Biochemist: How does the starting antibody Fv sit on its target, the arabitol-specific phosphotransferase system enzyme IIB component from Tetragenococcus?

The target is: MKKTIVIACATGVATSTVIANRVEDLCKKNNIEYQLIQCKVPEVGSYEDRADLIITSGKSPRKFKAVTIKATSYITGINDEQTDKDIINALQDS

The starting design is: VH: QVQLVQSGAEVKKPGASVKVSCKASGYIFRVYYMNWVRQAPGQGLEWMGEIRADDGTTYYDEKFQGRVTMTRDTSISTAYMELSRLRSDDTAVYYCARTTNRASDGFAYWGQGTTVTVSS VL: DIQMTQSPSFLSASVGDRVTITCRASQSIGDYLAWYQQKPEKAPKRLIYKNKLDPSGVPSRFSGSGSGTEFTLTISSLQPEDFATYYCQQTHSDLYTFGQGTKLEIK

Backbone model:
């Protein structure tokens, strides 16, 4: 089934791109059909109800209506393999 | 398969505190919220609050604000609910419960419940 | 807070009957509603969410309908194992509120 993934970043376009590239690679390697939506944090409300997973570059200003993973590890390079596992598990969890 | 296993029954006196645990397995604990719901004898279900396992962020129903504390220990995939200044009307079964990926889908997974009795 | 009101509070019915339980929200919640079944001494079990059957093998005699402020749980042909208490829950807001429950008893 096609999964809707929302990547929400506060301000950084480069940060959003790093996260998006990593997530797309994970989906392809794991045979996950996906739709990727990149937006700014205030725009999450427009996509929230469709999301199977929300990935943020930092602290969320509120609770979102879907499972939300903070992907700062992709920026720092620290513990990024655990974030990979978290994302894959959430996308394969029904 | 997702399992939520709660701590055993408690008997407490008014004014005491109780701390109920909920051990999760079958999923990545830090990714999801854990919810707490109670049910007084012969009464309905009452949502108390939730905790995001990743960072410990909590949201409480106003009825319990100031008396409830929800915590977790990600190293053992366990959530906790502590209720202080207990009264006899806090006598209830306390459940932990988890949503699926979408909060709008409700609570697909429930613990077995923990009976807390508050009596003199 | 979004208040959820169930009717009836008690319902007496026979095996084979068609049963309906209504849940009303104090404001529009779209289709963001779940239904639970609870048997004595057991945790609630989700039956329906957003008018869809729970994938855990919930029998097709259960169905949900409605949107906005009024919702219905229907059991098309009541079975002995269906005697229980039923709860609706709004899932529109982060404060998840439950209806007061409907106890379904054997006639």
């Amino acid at each position: 089934m096609k999964k809707t993934i929302v990547i929400a970043c506060a301000t950084g376009v480069a940060t959003s791109t790093v996260i998006a590239n990593r997530v797309e690679d994970l989906c392809k390697k794991n045979n996950i059909e996906y739709q990727l939506i990149q937006c700014k944090v205030p725009e999450v409300g427009s996509y929230e109800d469709r999301a199977d997973l929300i990935i943020t570059s930092g602290k969320s200003p509120r609770k979102f209506k879907a499972v939300t993973i903070k992907a700062t590890s992709y920026i720092t390079g620290i513990n990024d393999e655990q974030t990979d596992k978290d994302i894959i598990n959430a996308l394969q969890d029904s | 398969q997702v399992q939520l296993v709660q701590s055993g029954a408690e008997v407490k006196k008014p004014g005491a505190s109780v701390k109920v645990s909920c051990k999760a397995s079958g999923y990545i604990f830090r990714v999801y919220y854990m919810n707490w719901v109670r049910q007084a004898p012969g009464q309905g279900l009452e949502w108390m609050g939730e905790i995001r396992a990743d960072d410990g962020t909590t949201y409480y129903d106003e009825k319990f604000q100031g008396r409830v504390t929800m915590t977790r220990d990600t190293s053992i995939s366990t959530a906790y609910m502590e209720l202080s200044r207990l009264r006899s009307d806090d006598t209830a079964v306390y459940y932990c419960a988890r949503t699926t990926n979408r909060a709008s889908d409700g609570f697909a997974y429930w613990g077995q419940g923990t009976t807390v009795t508050v009596s003199s | 807070d979004i208040q959820m009101t169930q009717s009836p509070s008690f319902l007496s019915a026979s095996v084979g009957d068609r049963v309906t339980i209504t849940c009303r929200a104090s404001q529009s919640i779209g289709d963001y509603l779940a239904w639970y079944q609870q048997k004595p001494e057991k945790a609630p079990k989700r039956l329906i969410y957003k008018n869809k059957l729970d994938p855990s093998g919930v029998p097709s005699r259960f169905s949900g309908s409605g949107s906005g402020t009024e919702f219905t749980l229907t059991i098309s042909s009541l079975q002995p194992e269906d005697f229980a208490t039923y709860y609706c829950q709004q899932t529109h807001s982060d404060l998840y509120t439950f209806g007061q429950g409907t106890k379904l008893e054997i006639k």

Structural biologist: All structures and binding outcomes here are computed predictions, not experimental measurements. Numbering runs sequentially along each chain.

VH makes most of the interface. CDR-H1 lies against the target helix carrying Asp86, CDR-H2 meets target Lys63 and Thr68, and CDR-H3 pairs backbone to backbone with target Lys65 and Val67. VH arginines form salt bridges with target Asp52, Asp86 and Asp93. This design is our initial parent sequence, meaning the best so far.

Biochemist: What happens with VH p.Ile28Val, p.Arg30Asn and p.Tyr32Asn?

Structural biologist: VH Ile28 rests on target Lys85, Asp86 and Asn89. VH Arg30 touches target Gln82 and pairs with Asp86, while VH Tyr32 touches target Val67 and hydrogen-bonds to Asp93. The combination is expected to reduce affinity sharply, and no reliable pose emerges. Lost charge and packing surface could both contribute.

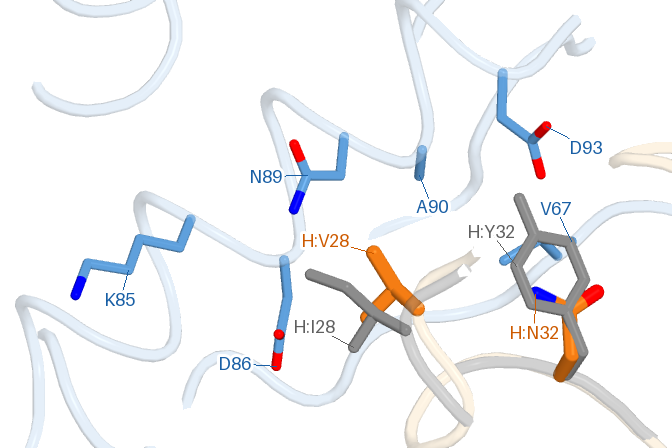
VH p.Ile28Val and p.Tyr32Asn near target Val67, Asp86 and Asp93, with old side chains gray, new ones orange and target residues blue. Dashes in these pictures mark polar contacts in a single prediction; the text follows the consensus of the predictions, so the two can differ.

Biochemist: And VL p.Tyr32Phe, p.His92Phe and p.Asp94Gly?

Structural biologist: VL Tyr32 hydrogen-bonds to target Asp49, while VL His92 and Asp94 only graze target Lys65 and Lys63, respectively. These substitutions are expected to reduce affinity. The pose is uncertain; removing the tyrosine hydroxyl may matter, but its effect is not isolated.

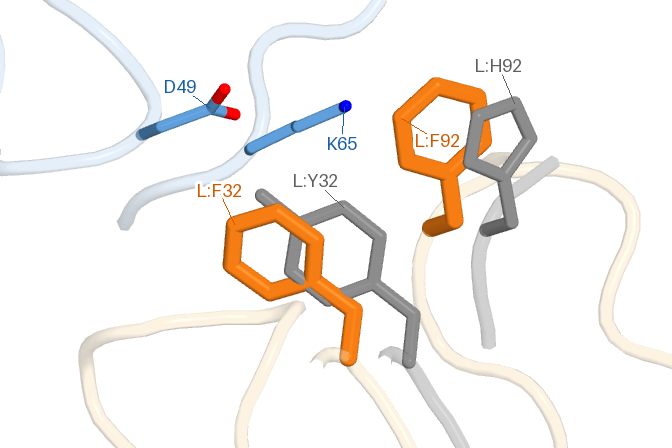
VL p.Tyr32Phe and p.His92Phe with target Asp49 and Lys65.

Biochemist: What about VH p.Arg102Glu?

Structural biologist: The arginine forms a salt bridge with target Asp52 and hydrogen-bonds to the target backbone at Arg50 and Ala51. A large reduction in affinity is expected. There is no dependable pose, but glutamate would probably repel the aspartate and cannot donate those hydrogen bonds.

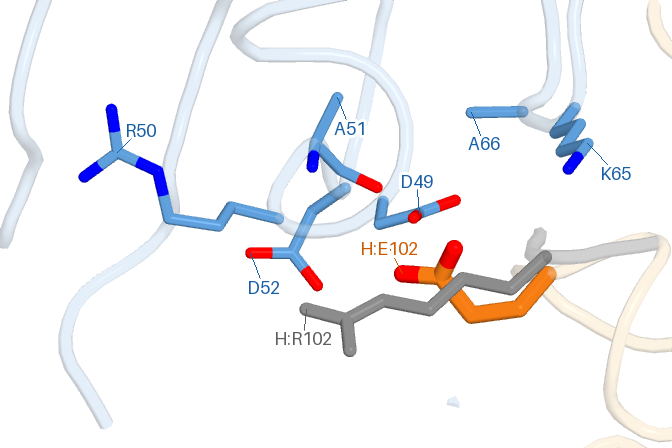
VH p.Arg102Glu overlaid on the parent sequence's pose, near target Arg50, Ala51 and Asp52.

Biochemist: How do VH p.Val31Lys, p.Arg52Lys and p.Tyr59Arg fare?

Structural biologist: VH Val31 sits against target Ile69 and Asp86, VH Arg52 hydrogen-bonds to the backbone of target Thr68, and VH Tyr59 leans on target Lys63. This design is expected to reduce affinity greatly. Its placement is unresolved, though burying a lysine or putting arginine beside target Lys63 could be costly.

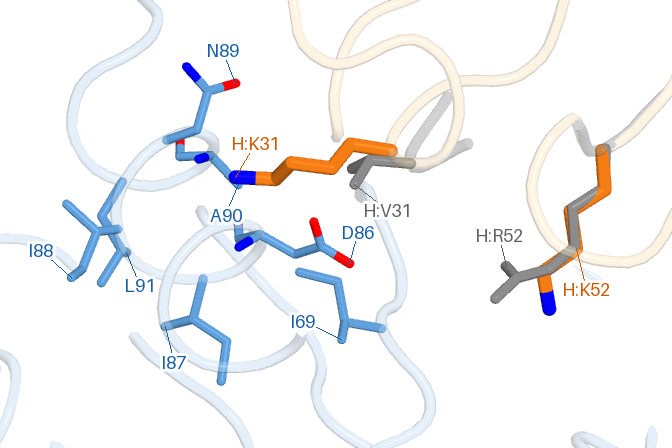
VH p.Val31Lys and p.Arg52Lys overlaid on the parent sequence's pose, with target Ile69, Asp86 and Ala90.

Biochemist: What does VH p.Asn101Ala do?

Structural biologist: The asparagine hydrogen-bonds to the backbone of target Asp52 and Ala90, and meets target Val67 through packing and a backbone hydrogen bond. Alanine is expected to reduce affinity. No trustworthy pose results, but losing the amide's hydrogen bonds is a plausible cause.

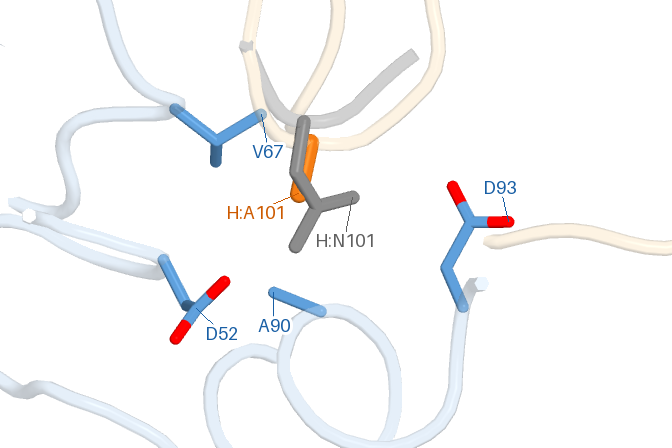
VH p.Asn101Ala among target Asp52, Val67 and Ala90.

Biochemist: And VH p.Arg102Tyr?

Structural biologist: This replaces the arginine that engages target Arg50, Ala51 and Asp52, and is expected to reduce affinity steeply. The pose is unclear. Since neutral tyrosine also does poorly, the site seems to need arginine's charge or hydrogen-bonding geometry.

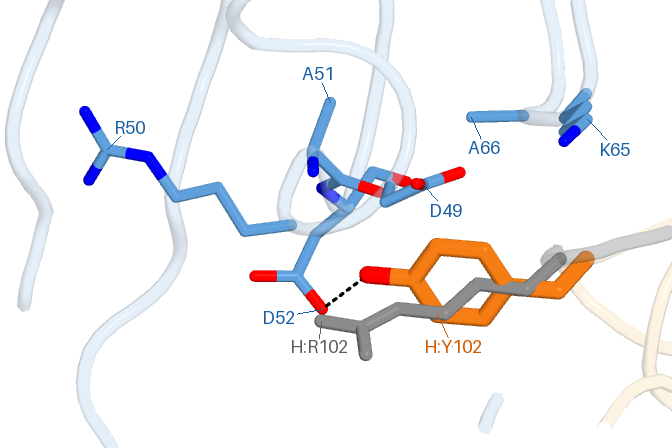
VH p.Arg102Tyr beside target Arg50, Ala51 and Asp52.

Biochemist: What of VH p.Arg30His, p.Val31Ile and p.Tyr32Asp?

Structural biologist: Between them, the original residues contact target Val67, Ile69, Gln82, Asp86 and Asp93. Expected affinity is much reduced, with no settled pose. The design may lose the salt bridge to target Asp86 while bringing a negative charge near target Asp93.

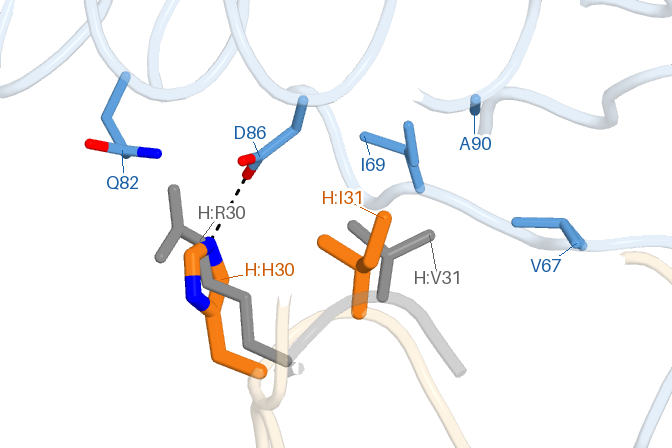
VH p.Val31Ile and p.Arg30His with target Ile69, Gln82 and Asp86.

Biochemist: How about VH p.Tyr32Phe, p.Asn101Ala and p.Ala103Arg?

Structural biologist: VH Tyr32 hydrogen-bonds to target Asp93, VH Asn101 to the backbone of target Asp52, Val67 and Ala90, and VH Ala103 lies against target Lys65, backbone paired. Together the substitutions are expected to enhance affinity greatly, and all three enter the parent sequence.

VH Phe32 rests on target Val67 and Asp93, and VH Ala101 keeps the backbone bond to target Val67. VH Arg103 retains its backbone pairing, stretches along target Lys63, Lys65 and Ala66, and hydrogen-bonds to the backbone of target Phe64, despite the like charge of target Lys63. VH Arg30 also gains a hydrogen bond to target Gln82. Because VH p.Asn101Ala alone is unfavorable, the benefit presumably comes from the other substitutions or from the combination.

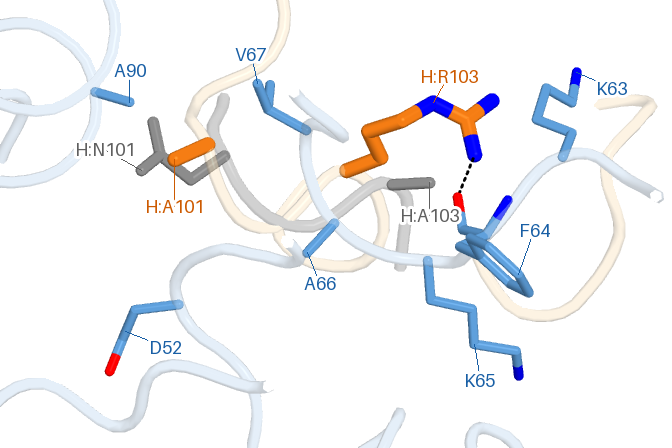
VH p.Asn101Ala and p.Ala103Arg along target Lys63 to Val67.

Biochemist: What happens with VL p.Gly30Lys?

Structural biologist: The glycine has no consistent contact with the target. Lysine is expected to enhance affinity and is carried forward. It forms a salt bridge with target Asp49, so its length and charge probably extend the interface where glycine cannot reach.

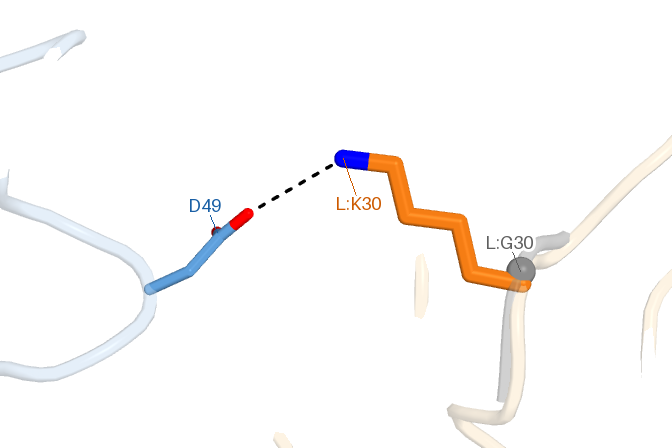
VL p.Gly30Lys with target Asp49.

Biochemist: And VH p.Ala101Leu?

Structural biologist: The alanine's backbone hydrogen-bonds to target Val67 and Asp93. Leucine is expected to reduce affinity markedly. It presses against target Asp52, Val67 and Ala90, while VH Ile28 loses contact with target Lys85 and Asp86. A bulky nonpolar group beside the aspartate may fit badly and disturb CDR-H1.

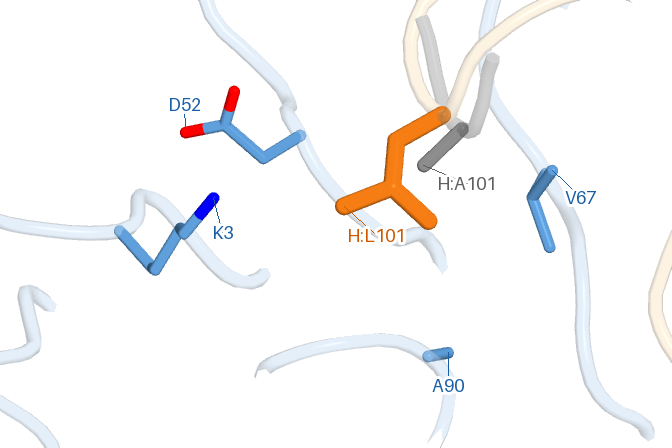
VH p.Ala101Leu among target Asp52, Val67 and Ala90.

Biochemist: What does VH p.Arg98Tyr do?

Structural biologist: That arginine forms a salt bridge with target Asp93. Replacing it is expected to reduce affinity substantially. Tyrosine finds no lasting contact, and VH Ile28 loses contacts on the target helix, suggesting that the bridge also helps seat CDR-H1.

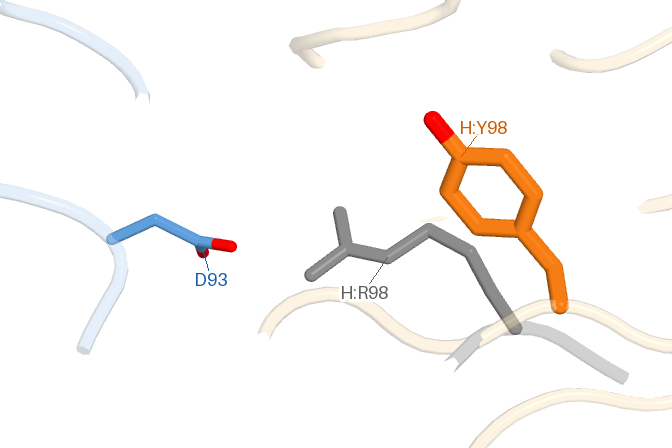
VH p.Arg98Tyr with target Asp93.

Biochemist: How does VH p.Arg103Ser compare?

Structural biologist: The arginine runs along target Lys63 to Ala66. Expected affinity is essentially unchanged, and the parent sequence keeps arginine. Serine preserves the packing and backbone pairing with target Lys65 and adds a hydrogen bond to that backbone, while VL Tyr96 gains one to target Lys63. These may compensate, so positive charge here appears dispensable.

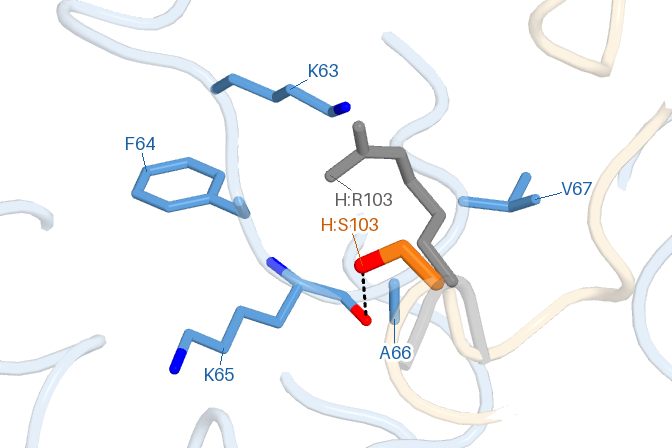
VH p.Arg103Ser along target Lys63 to Val67.

Biochemist: What about VH p.Ser104Thr?

Structural biologist: The serine just brushes target Lys65. Threonine is expected to enhance affinity and joins the parent sequence. It packs against that lysine, probably through its extra methyl group. This apparently outweighs a lost backbone hydrogen bond from VL His92 to target Lys65 and the approach of like-charged VL Lys30.

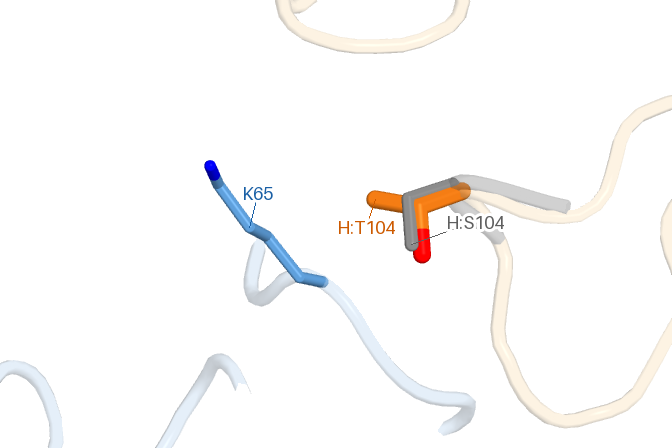
VH p.Ser104Thr with target Lys65.

Biochemist: And VH p.Arg102Tyr in this parent sequence?

Structural biologist: Here the arginine hydrogen-bonds to the backbone of target Asp49 and Arg50, touches target Ala51 and pairs with target Asp52. Tyrosine is again expected to reduce affinity sharply, leaving no reliable pose. The intervening substitutions do not seem to relieve the need for arginine.

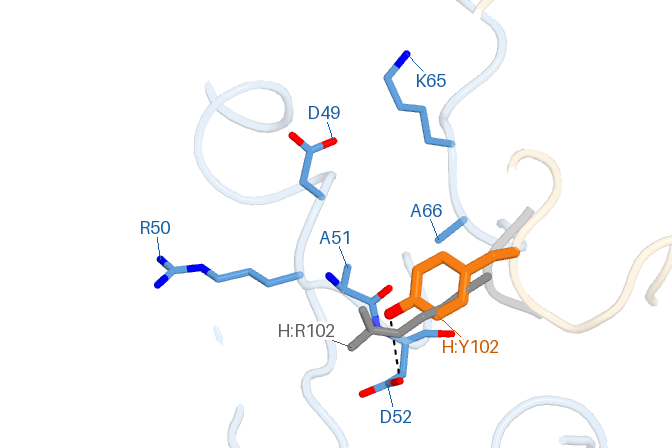
VH p.Arg102Tyr beside target Asp49 to Asp52.

Biochemist: What happens with VH p.Tyr33Arg?

Structural biologist: The tyrosine lies against target Lys63. A large reduction in affinity is expected. Although the pose is undetermined, an aromatic ring suits lysine's hydrocarbon stem, whereas arginine could repel its charged tip.

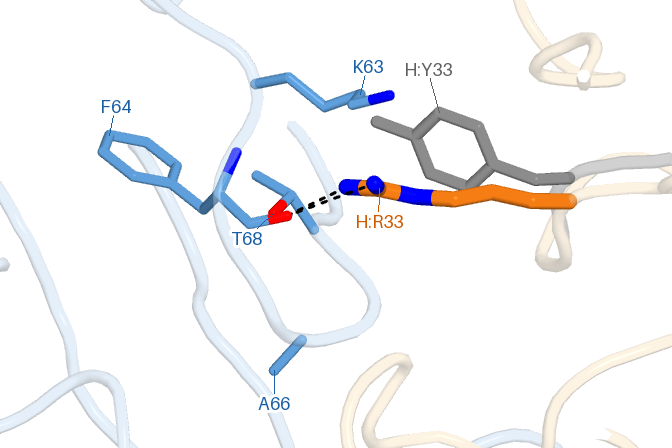
VH p.Tyr33Arg near target Lys63, Phe64 and Thr68.

Biochemist: How about VH p.Arg52Glu, p.Tyr59Phe and p.Arg98Asn?

Structural biologist: The original residues meet the target at the Thr68 backbone, Lys63 and Asp93, respectively. This design is expected to reduce affinity greatly. The pose shifts, and VH Glu52, Asp54 and Asp55 form salt bridges with target Lys70. VH Phe59 still touches target Lys63, but VH Asn98 makes no stable contact. Losing the bridge to target Asp93 probably contributes, as with VH p.Arg98Tyr.

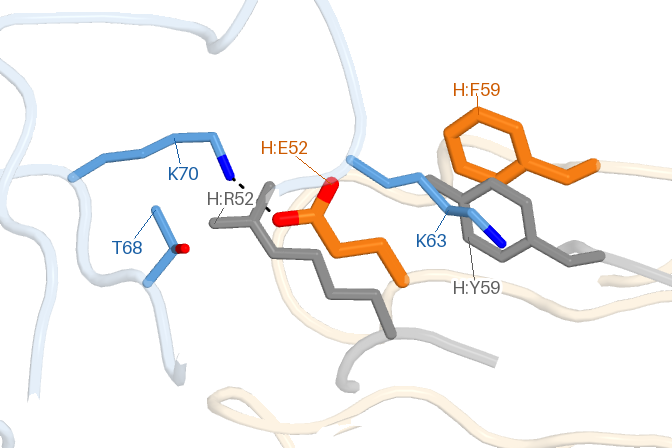
VH p.Arg52Glu and p.Tyr59Phe with target Lys63, Thr68 and Lys70.

Biochemist: What of VH p.Ile28Tyr, p.Arg30Tyr and p.Arg52Asn?

Structural biologist: VH Ile28 rests on the target helix, VH Arg30 pairs with target Asp86, and VH Arg52 bonds to the backbone of target Thr68. The set is expected to reduce affinity severely. VH Tyr28 hydrogen-bonds to target Gln82 and Asp86, but VH Tyr30 and Asn52 are disengaged. The new bonds seemingly cannot replace what the arginines supply.

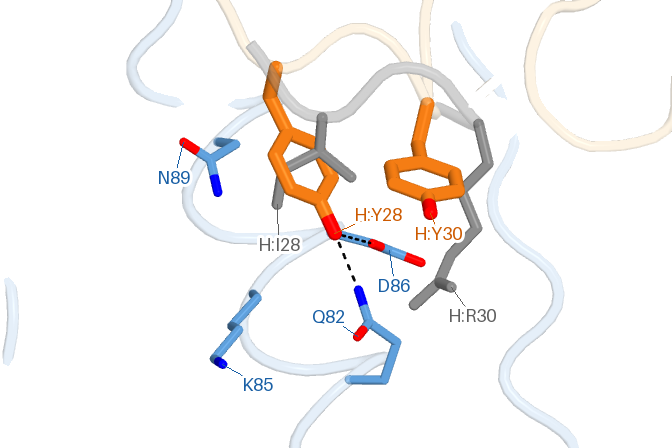
VH p.Ile28Tyr and p.Arg30Tyr with target Gln82, Asp86 and Asn89.

Biochemist: And VH p.Val31Lys, p.Tyr59Val and p.Thr104Tyr?

Structural biologist: VH Val31 touches target Asp86 and Ala90, VH Tyr59 touches target Lys63, and VH Thr104 touches target Lys65. Expected affinity is heavily reduced. Without a credible pose, contacts cannot show which substitution is responsible.

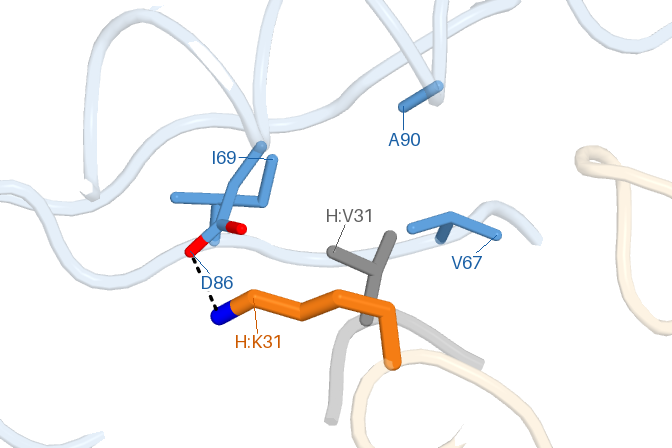
VH p.Val31Lys among target Val67, Ile69, Asp86 and Ala90.

Biochemist: Which design comes out best overall?

Structural biologist: The one carrying VH p.Tyr32Phe, p.Asn101Ala, p.Ala103Arg and p.Ser104Thr with VL p.Gly30Lys. Its interface is confidently predicted, and its substitutions are expected to enhance affinity greatly over the start.

Its sequence is: VH: QVQLVQSGAEVKKPGASVKVSCKASGYIFRVFYMNWVRQAPGQGLEWMGEIRADDGTTYYDEKFQGRVTMTRDTSISTAYMELSRLRSDDTAVYYCARTTARRTDGFAYWGQGTTVTVSS VL: DIQMTQSPSFLSASVGDRVTITCRASQSIKDYLAWYQQKPEKAPKRLIYKNKLDPSGVPSRFSGSGSGTEFTLTISSLQPEDFATYYCQQTHSDLYTFGQGTKLEIK

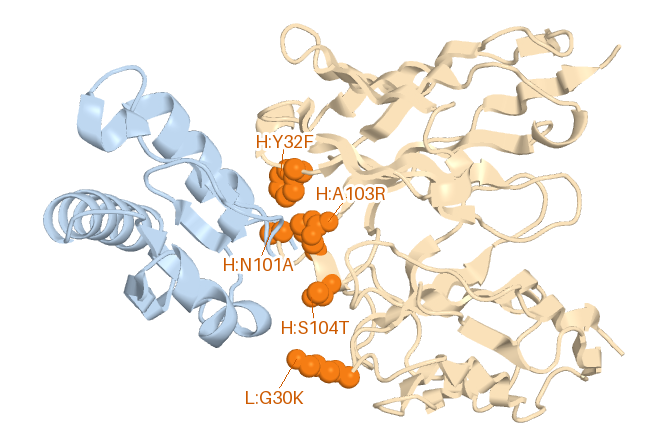
The whole final complex, with the target pale blue, the binder pale orange and side chains that differ from the start as orange spheres.

Biochemist: So what does this target want from a binder?

Structural biologist: The predictions favor positive side chains facing its aspartates: VH Arg102 at target Asp52, VH Arg98 at target Asp93 and VL Lys30 at target Asp49. VH Arg30 at target Asp86 fits the pattern, though it changes only in combinations.

They also favor CDR-H3 backbone pairing with target Lys65 and Val67. In the final context, that goes with small alanine at VH 101, arginine or serine at VH 103, and threonine at VH 104. Target Lys63 suits the ring of VH Tyr33. Evidence is less direct for aromatics at VH 32 and 59, and for branched nonpolar residues at VH 28 and 31.

The changes to avoid, by these predictions, are replacing the salt-bridging arginines, putting leucine at VH 101, and facing target Lys63 with arginine at VH 33. Added contacts need not enhance expected affinity when they come at the cost of these anchors.